Design review of a minibinder against an MqsR family toxin

The target is a type II toxin-antitoxin system MqsR family toxin from Gammaproteobacteria.

Target sequence: MPYYSLETIHEVAKDENKIFLSRLAQRDASNLGYTKKDIAACLKELNNSNFINTQKYNRIVMDAYRISCQVSSGNRDDIYIKLKLTSEYKVVISLGSFHLSR

Starting minibinder sequence: SEAEEEEALFRRELKEFRKVMRKKVSGRELRRIERLARRAFDLFTRDGIPHDVALAYDLDDLLDLVPDQAVLDEALDFFDGLGQAIEEQRRRNQ

The predicted pose of the binder on its target:
Amino acid sequence: MPYYSLETIHEVAKDENKIFLSRLAQRDASNLGYTKKDIAACLKELNNSNFINTQKYNRIVMDAYRISCQVSSGNRDDIYIKLKLTSEYKVVISLGSFHLSR
Amino acid sequence: SEAEEEEALFRRELKEFRKVMRKKVSGRELRRIERLARRAFDLFTRDGIPHDVALAYDLDDLLDLVPDQAVLDEALDFFDGLGQAIEEQRRRNQ
């Protein structure tokens, strides 16, 4: 089961200003043509069947997901997302978090 | 000023951290870790990004740079401790 509540992630995703991309996630999203609006849409579609595992690094906990996402142009990508919720309920997407899962 | 005090705190803590880490990583790796620490500090103190989010900004880079778990934990404790120290200093200055 995911460490972070999917209900909370869906709620956070309603406000794209609460989505914070790591440097690598921002690079990957840019390379694929995804805006924060597109990323928010992907986060809203996450469910338990997309969940892979929970990863821990000291006190930092992240949940990994794999999901089919679509950019506005109609292409679908198979995306690997690694995320956490912060103390201010912002979603942080980090390493390998927004790329094709092939 | 508050900014000067925070900068002094950062430099003091980084100096001590550098002494510990010099024995555990290469000089090149240490310089890269220091650049990541500077960016997290700037995100937190200048851009108003909460310190746990600022720490996560370069987490992927740090994980790639420092594969040894014990060394990684030391670096993460430094980053987190720095953020806590700055928050405590800000509370005292209010």
């Amino acid at each position: 089961m995911p460490y972070y509540s999917l209900e909370t992630i869906h709620e956070v995703a309603k406000d794209e200003n609460k989505i914070f991309l790591s440097r690598l996630a921002q690079r990957d999203a840019s390379n694929l043509g995804y805006t924060k609006k597109d990323i928010a849409a992907c986060l809203k579609e996450l469910n338990n069947s997309n969940f892979i595992n929970t990863q821990k690094y000291n006190r930092i906990v992240m949940d990994a997901y794999r999901i089919s996402c679509q950019v506005s142009s109609g292409n679908r990508d198979d995306i690997y997302i690694k995320l956490k919720l912060t103390s201010e309920y912002k979603v942080v997407i980090s390493l390998g978090s927004f790329h094709l899962s092939r | 000023s508050e900014a000067e005090e925070e900068e002094a705190l950062f430099r003091r803590e980084l100096k001590e951290f550098r002494k510990v880490m010099r024995k555990k990583v290469s000089g090149r790796e240490l310089r890269r870790i220091e650049r990541l620490a500077r960016r997290a500090f700037d995100l937190f103190t200048r851009d108003g990004i909460p310190h746990d989010v600022a720490l996560a900004y370069d987490l992927d880079d740090l994980l790639d740079l420092v594969p040894d778990q014990a060394v990684l934990d030391e670096a993460l404790d430094f980053f987190d401790g720095l953020g806590q120290a700055i928050e405590e200093q800000r509370r005292r200055n209010q």

All structures and binding outcomes described here come from computed models of the complex, and none is measured.

The first variant, p.Asp58Gln/p.Asp77Tyr, replaces two acidic residues of the binder. Asp58 in helix 3 forms a salt bridge with target Arg23, while Asp77 in helix 4 pairs with target Arg59 and hydrogen-bonds to target Asn58. The predicted effect is strongly negative, and the starting design remains the baseline. The variant cannot be placed reliably on the target. Lost charge pairing is a plausible cause, but the substitutions cannot be judged separately.

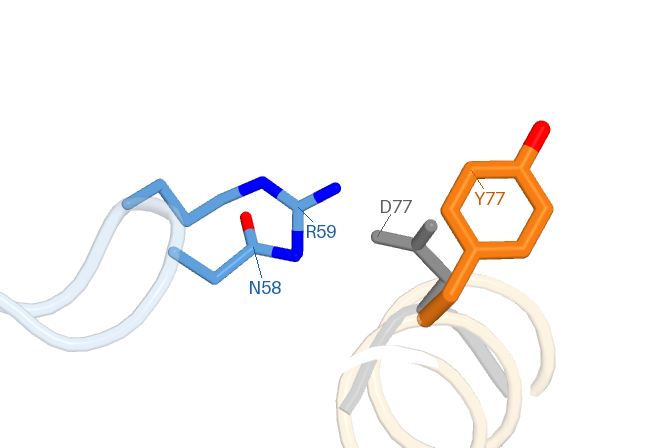
Binder p.Asp77Tyr overlaid on the baseline pose, with the old side chain gray, the new one orange, and target Asn58 and Arg59 blue. Here and below, any dashes link polar atoms that lie close in one sampled model; the discussion ignores those that don't recur across predictions.

In p.Asp73Met, a helix 4 aspartate that rests against target Asn58 becomes methionine. This variant is expected to be a weaker binder and is dropped. Its position on the target is uncertain, though a short polar side chain may suit the asparagine better than a long nonpolar one.

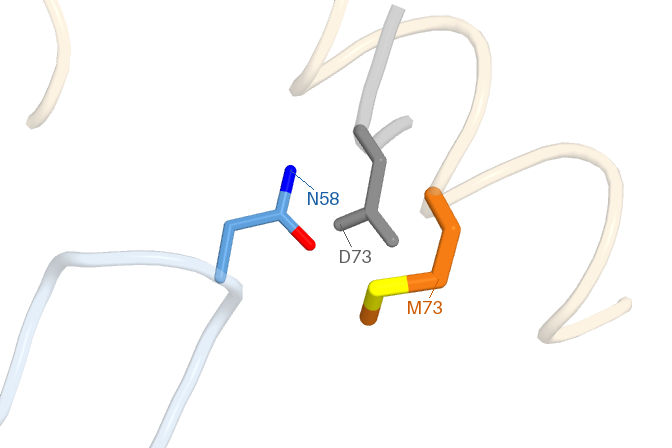
Binder p.Asp73Met beside target Asn58.

Variant p.Arg39Lys/p.Asp60Ser alters helices 2 and 3. Binder Arg39 lies near the similarly charged target Arg23, and binder Asp60 sits against target Ser94 and Leu95, hydrogen-bonding to the serine and to the leucine's backbone. The predicted effect is large and negative, so the baseline stands. No dependable complex emerges. Since lysine keeps the positive charge, the lost carboxylate is the more obvious suspect, although neither substitution is tested alone.

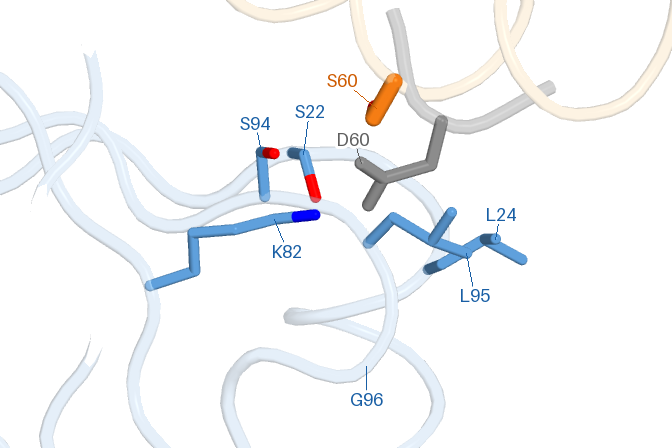
Binder p.Asp60Ser overlaid on the baseline pose, near target Lys82, Ser94 and Leu95.

Substitution p.Ala56Val enlarges a helix 3 residue that only grazes target Ser22 and Val92. The variant is expected to be a stronger binder and becomes the baseline. The valine reaches target Ile60, while binder Asp60 stops resting against target Leu95. The added methyl groups probably fill space that alanine leaves open, burying more nonpolar surface.

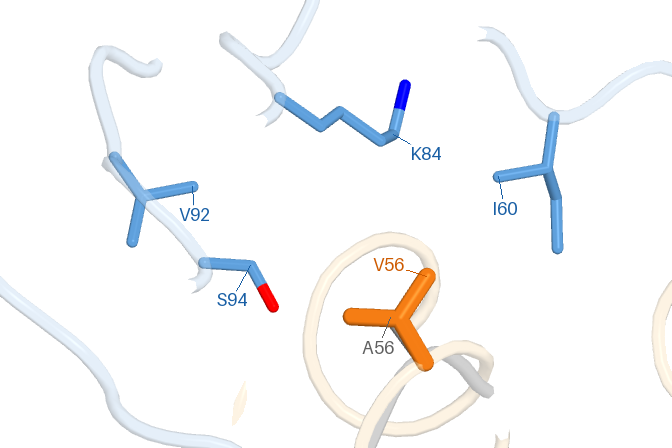
Binder p.Ala56Val among target Ile60, Lys84, Val92 and Ser94.

Both substitutions in p.Asp52Glu/p.Asp61Ile fall in helix 3, where Asp52 touches target Thr86 and Asp61 forms a salt bridge with target Arg23. The predicted effect is positive, and both are carried forward. Glu52 keeps the Thr86 contact, pairs with target Lys84 and lies against target Ser87, hydrogen-bonding to its side chain and backbone. Ile61 trades the salt bridge for nonpolar contact with target Leu24, and binder Val56 loses touch with target Ile60. Glutamate's extra reach seems useful, but the isoleucine may share the credit.

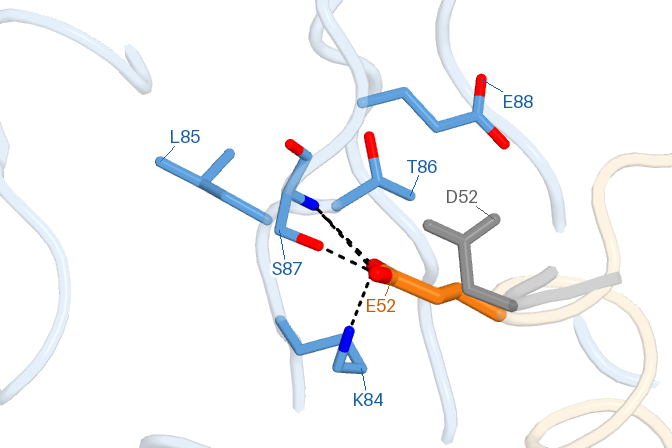
Binder p.Asp52Glu beside the target segment from Lys84 to Glu88.

Next, p.Glu52Ala/p.Asp58Arg changes the glutamate that engages target Lys84, Thr86 and Ser87, along with the aspartate paired with target Arg23. A much weaker binder is expected, and the baseline is retained. The model finds no trustworthy arrangement. Either change could explain this, since alanine cannot make the glutamate's polar bonds and the new arginine would face another positive charge.

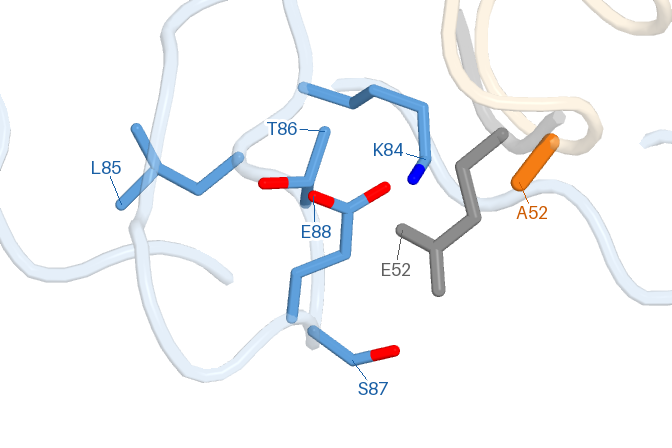
Binder p.Glu52Ala overlaid on the baseline pose, near target Lys84, Thr86 and Ser87.

Variant p.His51Ala/p.Val53Ala trims two helix 3 side chains. His51 has no consistent partner on the target, and Val53 leans on target Phe20. The predicted effect is neutral, and neither substitution is adopted. Ala51 likewise makes no lasting contact and Ala53 still meets Phe20, which suggests that neither larger side chain is essential.

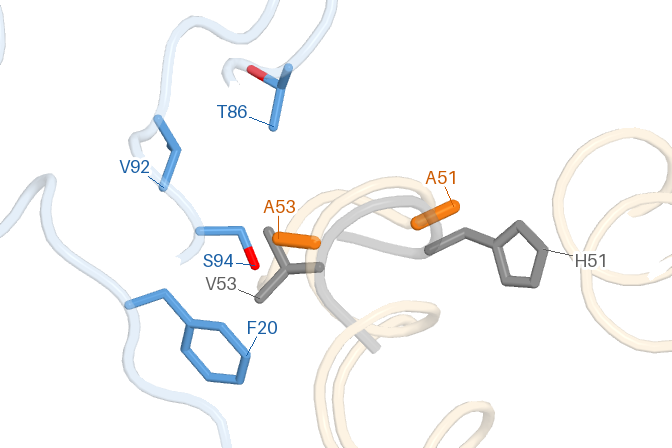
Binder p.His51Ala/p.Val53Ala with target Phe20, Thr86, Val92 and Ser94.

In p.Arg39Gln/p.Tyr57His, both sites are near target Arg23. Binder Arg39 brings a like charge close to it, while binder Tyr57, in helix 3, lies against it and target Ser22 and shares a main-chain hydrogen bond with Arg23. The predicted effect is strongly negative, leaving the baseline unchanged. Gln39 only brushes Arg23. His57 keeps its Arg23 interactions but loses Ser22, and binder Glu52 no longer nestles against target Ser87, although binder Val56 regains target Ile60. Any relief of repulsion appears to be outweighed, perhaps because the smaller ring covers less surface.

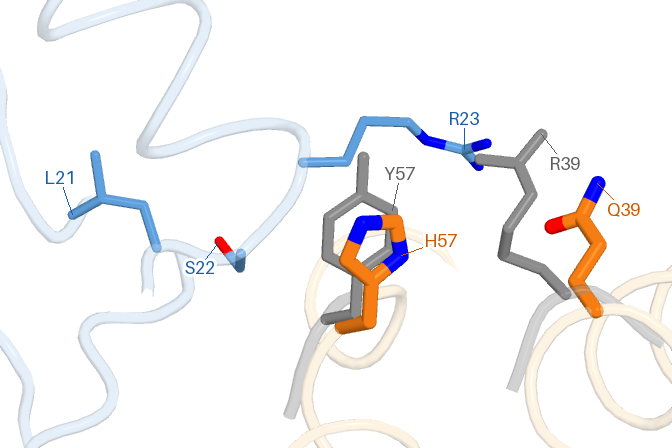
Binder p.Arg39Gln/p.Tyr57His with target Leu21, Ser22 and Arg23.

With p.Glu52Leu/p.Asp73Tyr, the binder exchanges the glutamate bonded to target Lys84 and Ser87, and an aspartate that now only skims target Asn58. This is expected to be a far weaker binder and is set aside. Its contacts cannot be assigned reliably. Leucine has roughly the bulk of glutamate without its charge or hydrogen-bond acceptors, a likely drawback here, though the tyrosine may also contribute.

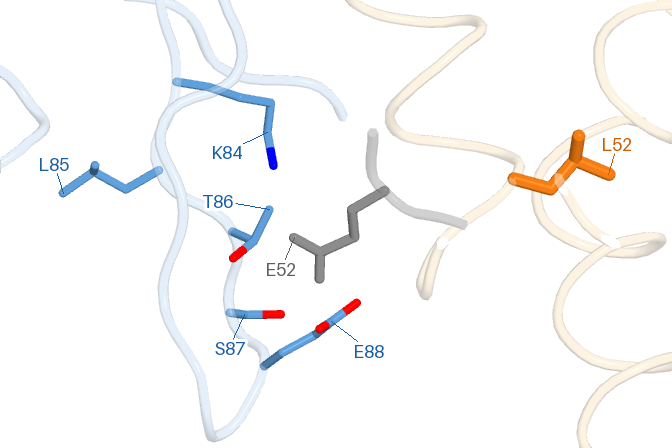
Binder p.Glu52Leu overlaid on the baseline pose, near target Lys84, Thr86 and Ser87.

Variant p.Glu52Thr/p.Tyr57Asp replaces that same glutamate and the binder tyrosine covering target Ser22 and Arg23. The predicted effect is heavily negative, and the baseline holds. No binding position is well defined. Threonine is short and uncharged, so it probably cannot stand in for glutamate beside target Lys84, and aspartate gives up the ring's broad surface even if its charge complements Arg23.

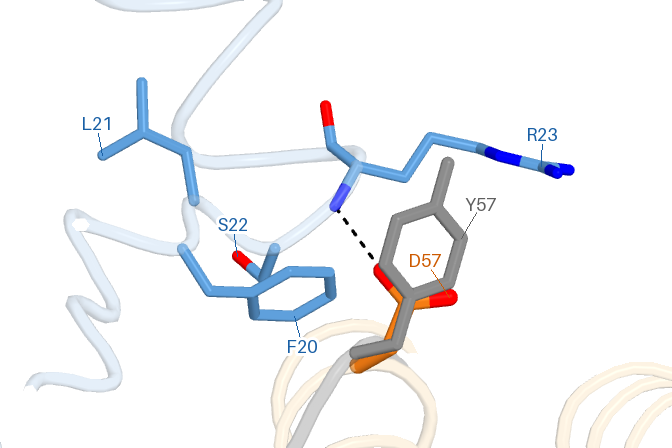
Binder p.Tyr57Asp with target Phe20, Leu21, Ser22 and Arg23.

Substitution p.Val56Ala restores the starting residue where valine now sits against target Met62 and Lys84. The result is expected to be a much weaker binder, so valine stays. With alanine, the model no longer settles on a credible complex. This single change supports the inference that the branched side chain fills an important space against the target's strands.

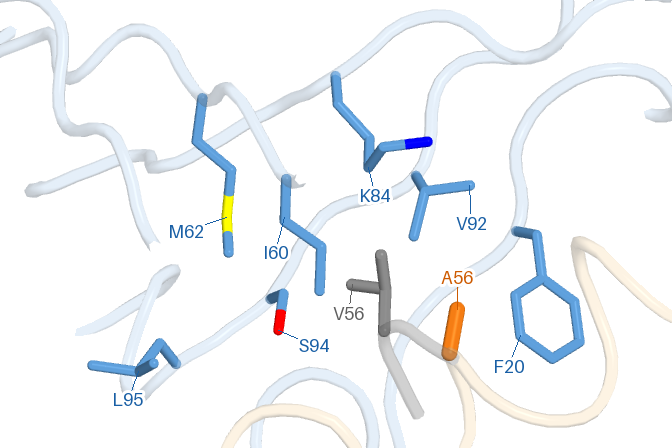
Binder p.Val56Ala among target Ile60, Met62, Lys84 and Val92.

In p.Arg39Phe/p.Tyr57Leu, nonpolar residues replace the arginine near target Arg23 and the tyrosine on target Ser22 and Arg23. A large negative effect is predicted, and neither is kept. The placement is too uncertain to read contacts from. Loss of the tyrosine may be responsible, but this pair cannot distinguish that from an effect of the phenylalanine.

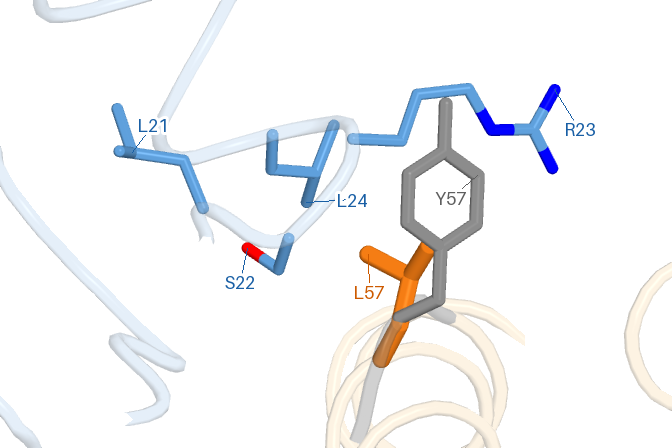
Binder p.Tyr57Leu overlaid on the baseline pose, near target Leu21, Ser22, Arg23 and Leu24.

Taken alone, p.Tyr57Leu changes the ring lying on target Ser22 and Arg23 while leaving binder Arg39 in place. It is expected to be a far weaker binder than the baseline and is discarded. Leucine touches target Phe20 and Ser22 and preserves the main-chain hydrogen bond, but no longer lies against Arg23. Binder Val56 gains target Ile60, while binder Glu52 loses its close fit to target Ser87. The backbone bond is evidently insufficient, and a broad ring spanning Ser22 and Arg23 probably matters.

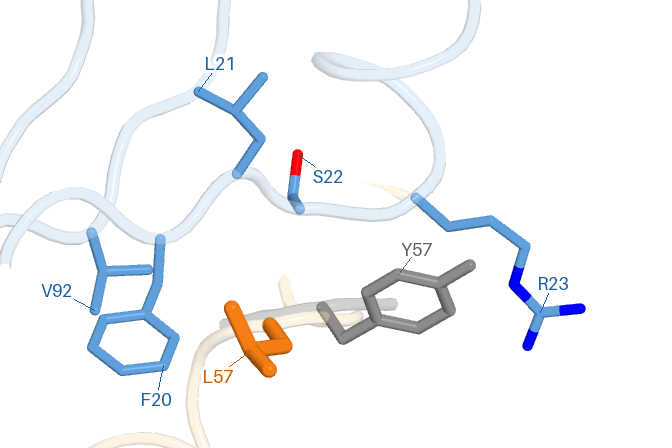
Binder p.Tyr57Leu with target Phe20, Ser22, Arg23 and Val92.

Variant p.Asp77Ser/p.Asp80Ile removes two charges from helix 4. Both aspartates form salt bridges with target Arg59, and Asp77 also hydrogen-bonds to target Asn58. The predicted effect is positive, making this the new baseline. Ser77 keeps the hydrogen bond, Ile80 settles against Asn58, and binder Asp73 gains a hydrogen bond to it too. The Arg59 bridges disappear, as does contact between binder Leu59 and target Ile60. A closer fit around Asn58 seems to outweigh these losses, though neither substitution can be credited individually.

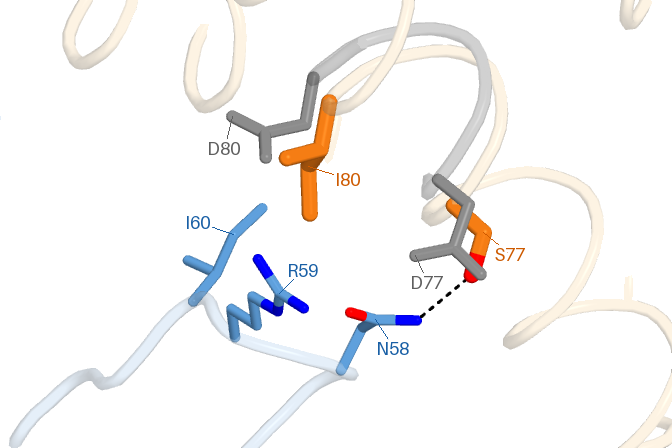
Binder p.Asp77Ser/p.Asp80Ile with target Asn58, Arg59 and Ile60.

Elsewhere in helix 4, p.Gln69Arg/p.Glu87Leu changes two residues without persistent target contacts. Predicted binding is about the same, so the baseline is kept. Arg69 forms a hydrogen bond to the backbone of target Lys56, and Leu87 finds no regular partner. A peripheral bond from a flexible side chain may gain little over bonding to water.

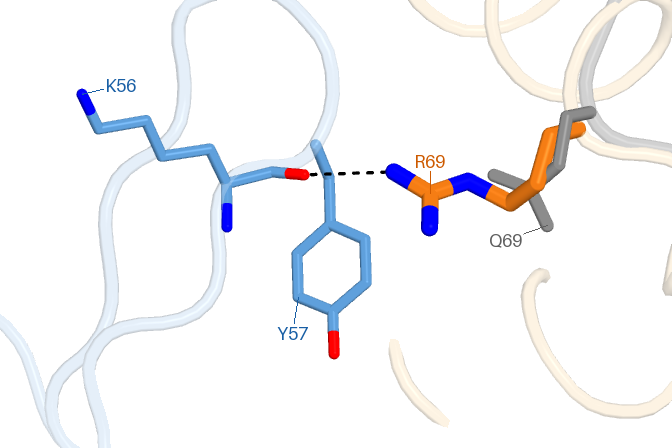
Binder p.Gln69Arg with target Lys56 and Tyr57.

Substitution p.Leu55Glu puts an acid in place of the helix 3 leucine that contacts target Ile60. A weaker binder is expected, and leucine is retained. The glutamate hardly reaches Ile60, and binder Asp60 loses a hydrogen bond that it makes to target Ser97 in the baseline. Binder Pro50, Val53 and Val56 gain contacts with target Lys90, Val92 and Ile60, respectively, but these apparently do not compensate. A carboxylate is probably a poor match for the isoleucine's hydrocarbon surface.

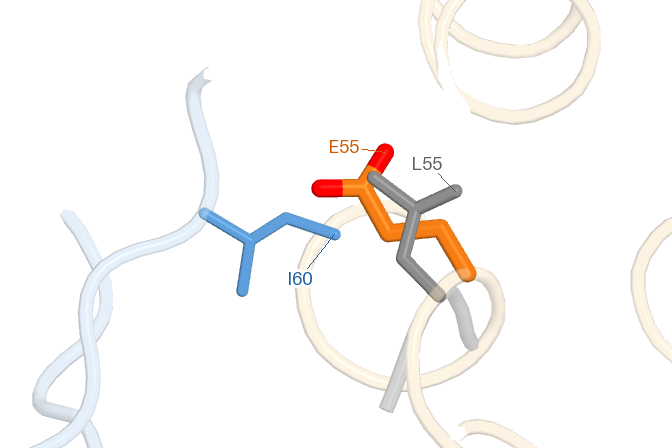
Binder p.Leu55Glu beside target Ile60.

Variant p.Tyr57Phe removes only the hydroxyl from the binder ring resting on target Ser22 and Arg23. The predicted effect is negative, and tyrosine stays. Phenylalanine keeps those contacts and the main-chain bond and adds target Phe20. Binder Arg39 now presses on target Arg23, and binder Val53 and Val56 meet target Val92. However, binder Leu55 leaves target Ile60, and binder Asp60 loses its bond to target Ser97. The local contacts do not explain the preference for the hydroxyl, which may help set the position of helix 3.

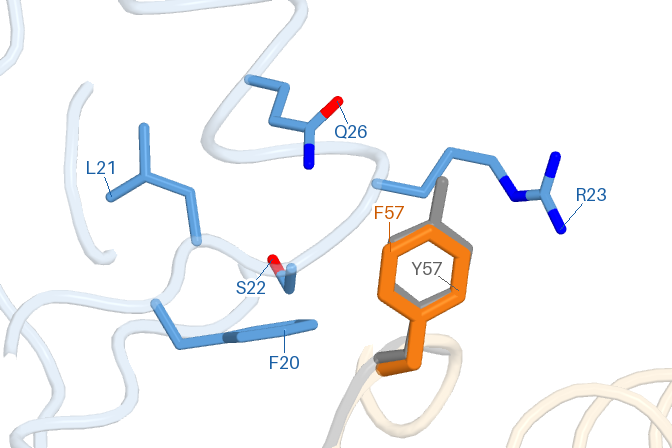
Binder p.Tyr57Phe with target Phe20, Ser22, Arg23 and Gln26.

The best design overall carries p.Asp52Glu/p.Ala56Val/p.Asp61Ile/p.Asp77Ser/p.Asp80Ile. It is expected to be a much stronger binder than the starting design, and its interface is modelled with confidence.

Final sequence: SEAEEEEALFRRELKEFRKVMRKKVSGRELRRIERLARRAFDLFTRDGIPHEVALVYDLDILLDLVPDQAVLDEALSFFIGLGQAIEEQRRRNQ

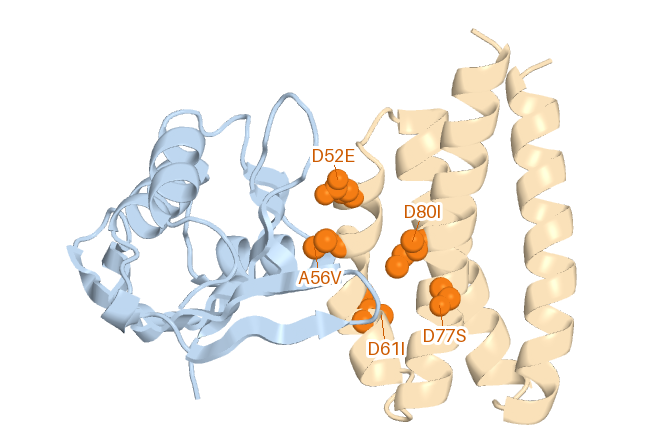
The whole final complex, with the target pale blue, the binder pale orange, and side chains that differ from the start as orange spheres.

The predictions favor an interface carried largely by binder helix 3. Single substitutions give the clearest guidance: valine at 56 against target Met62 and Lys84, tyrosine at 57 across target Ser22 and Arg23, and a nonpolar residue such as leucine at 55 against target Ile60. Shrinking position 56, making 55 acidic, or replacing the tyrosine, even with phenylalanine, weakens predicted binding.

Around this core, the models favor binder Glu52 for target Lys84 and Ser87, binder Asp58 for target Arg23, and binder Asp60, which ends up bonded to target Lys82 and Ser97. Every variant that removes one of these acids is predicted to be much weaker, although each also carries another substitution. Salt bridges are not all equally valuable, since the favored design gives some up for binder Ile61 against target Leu24 and for a helix 4 that surrounds target Asn58 with small polar Asp73 and Ser77 and nonpolar Leu76 and Ile80. Methionine at binder position 73 is disfavored, and no variant replacing binder Arg39 improves the prediction, though that residue is never changed alone. Binder positions 51, 53, 69 and 87 appear tolerant of the substitutions tried.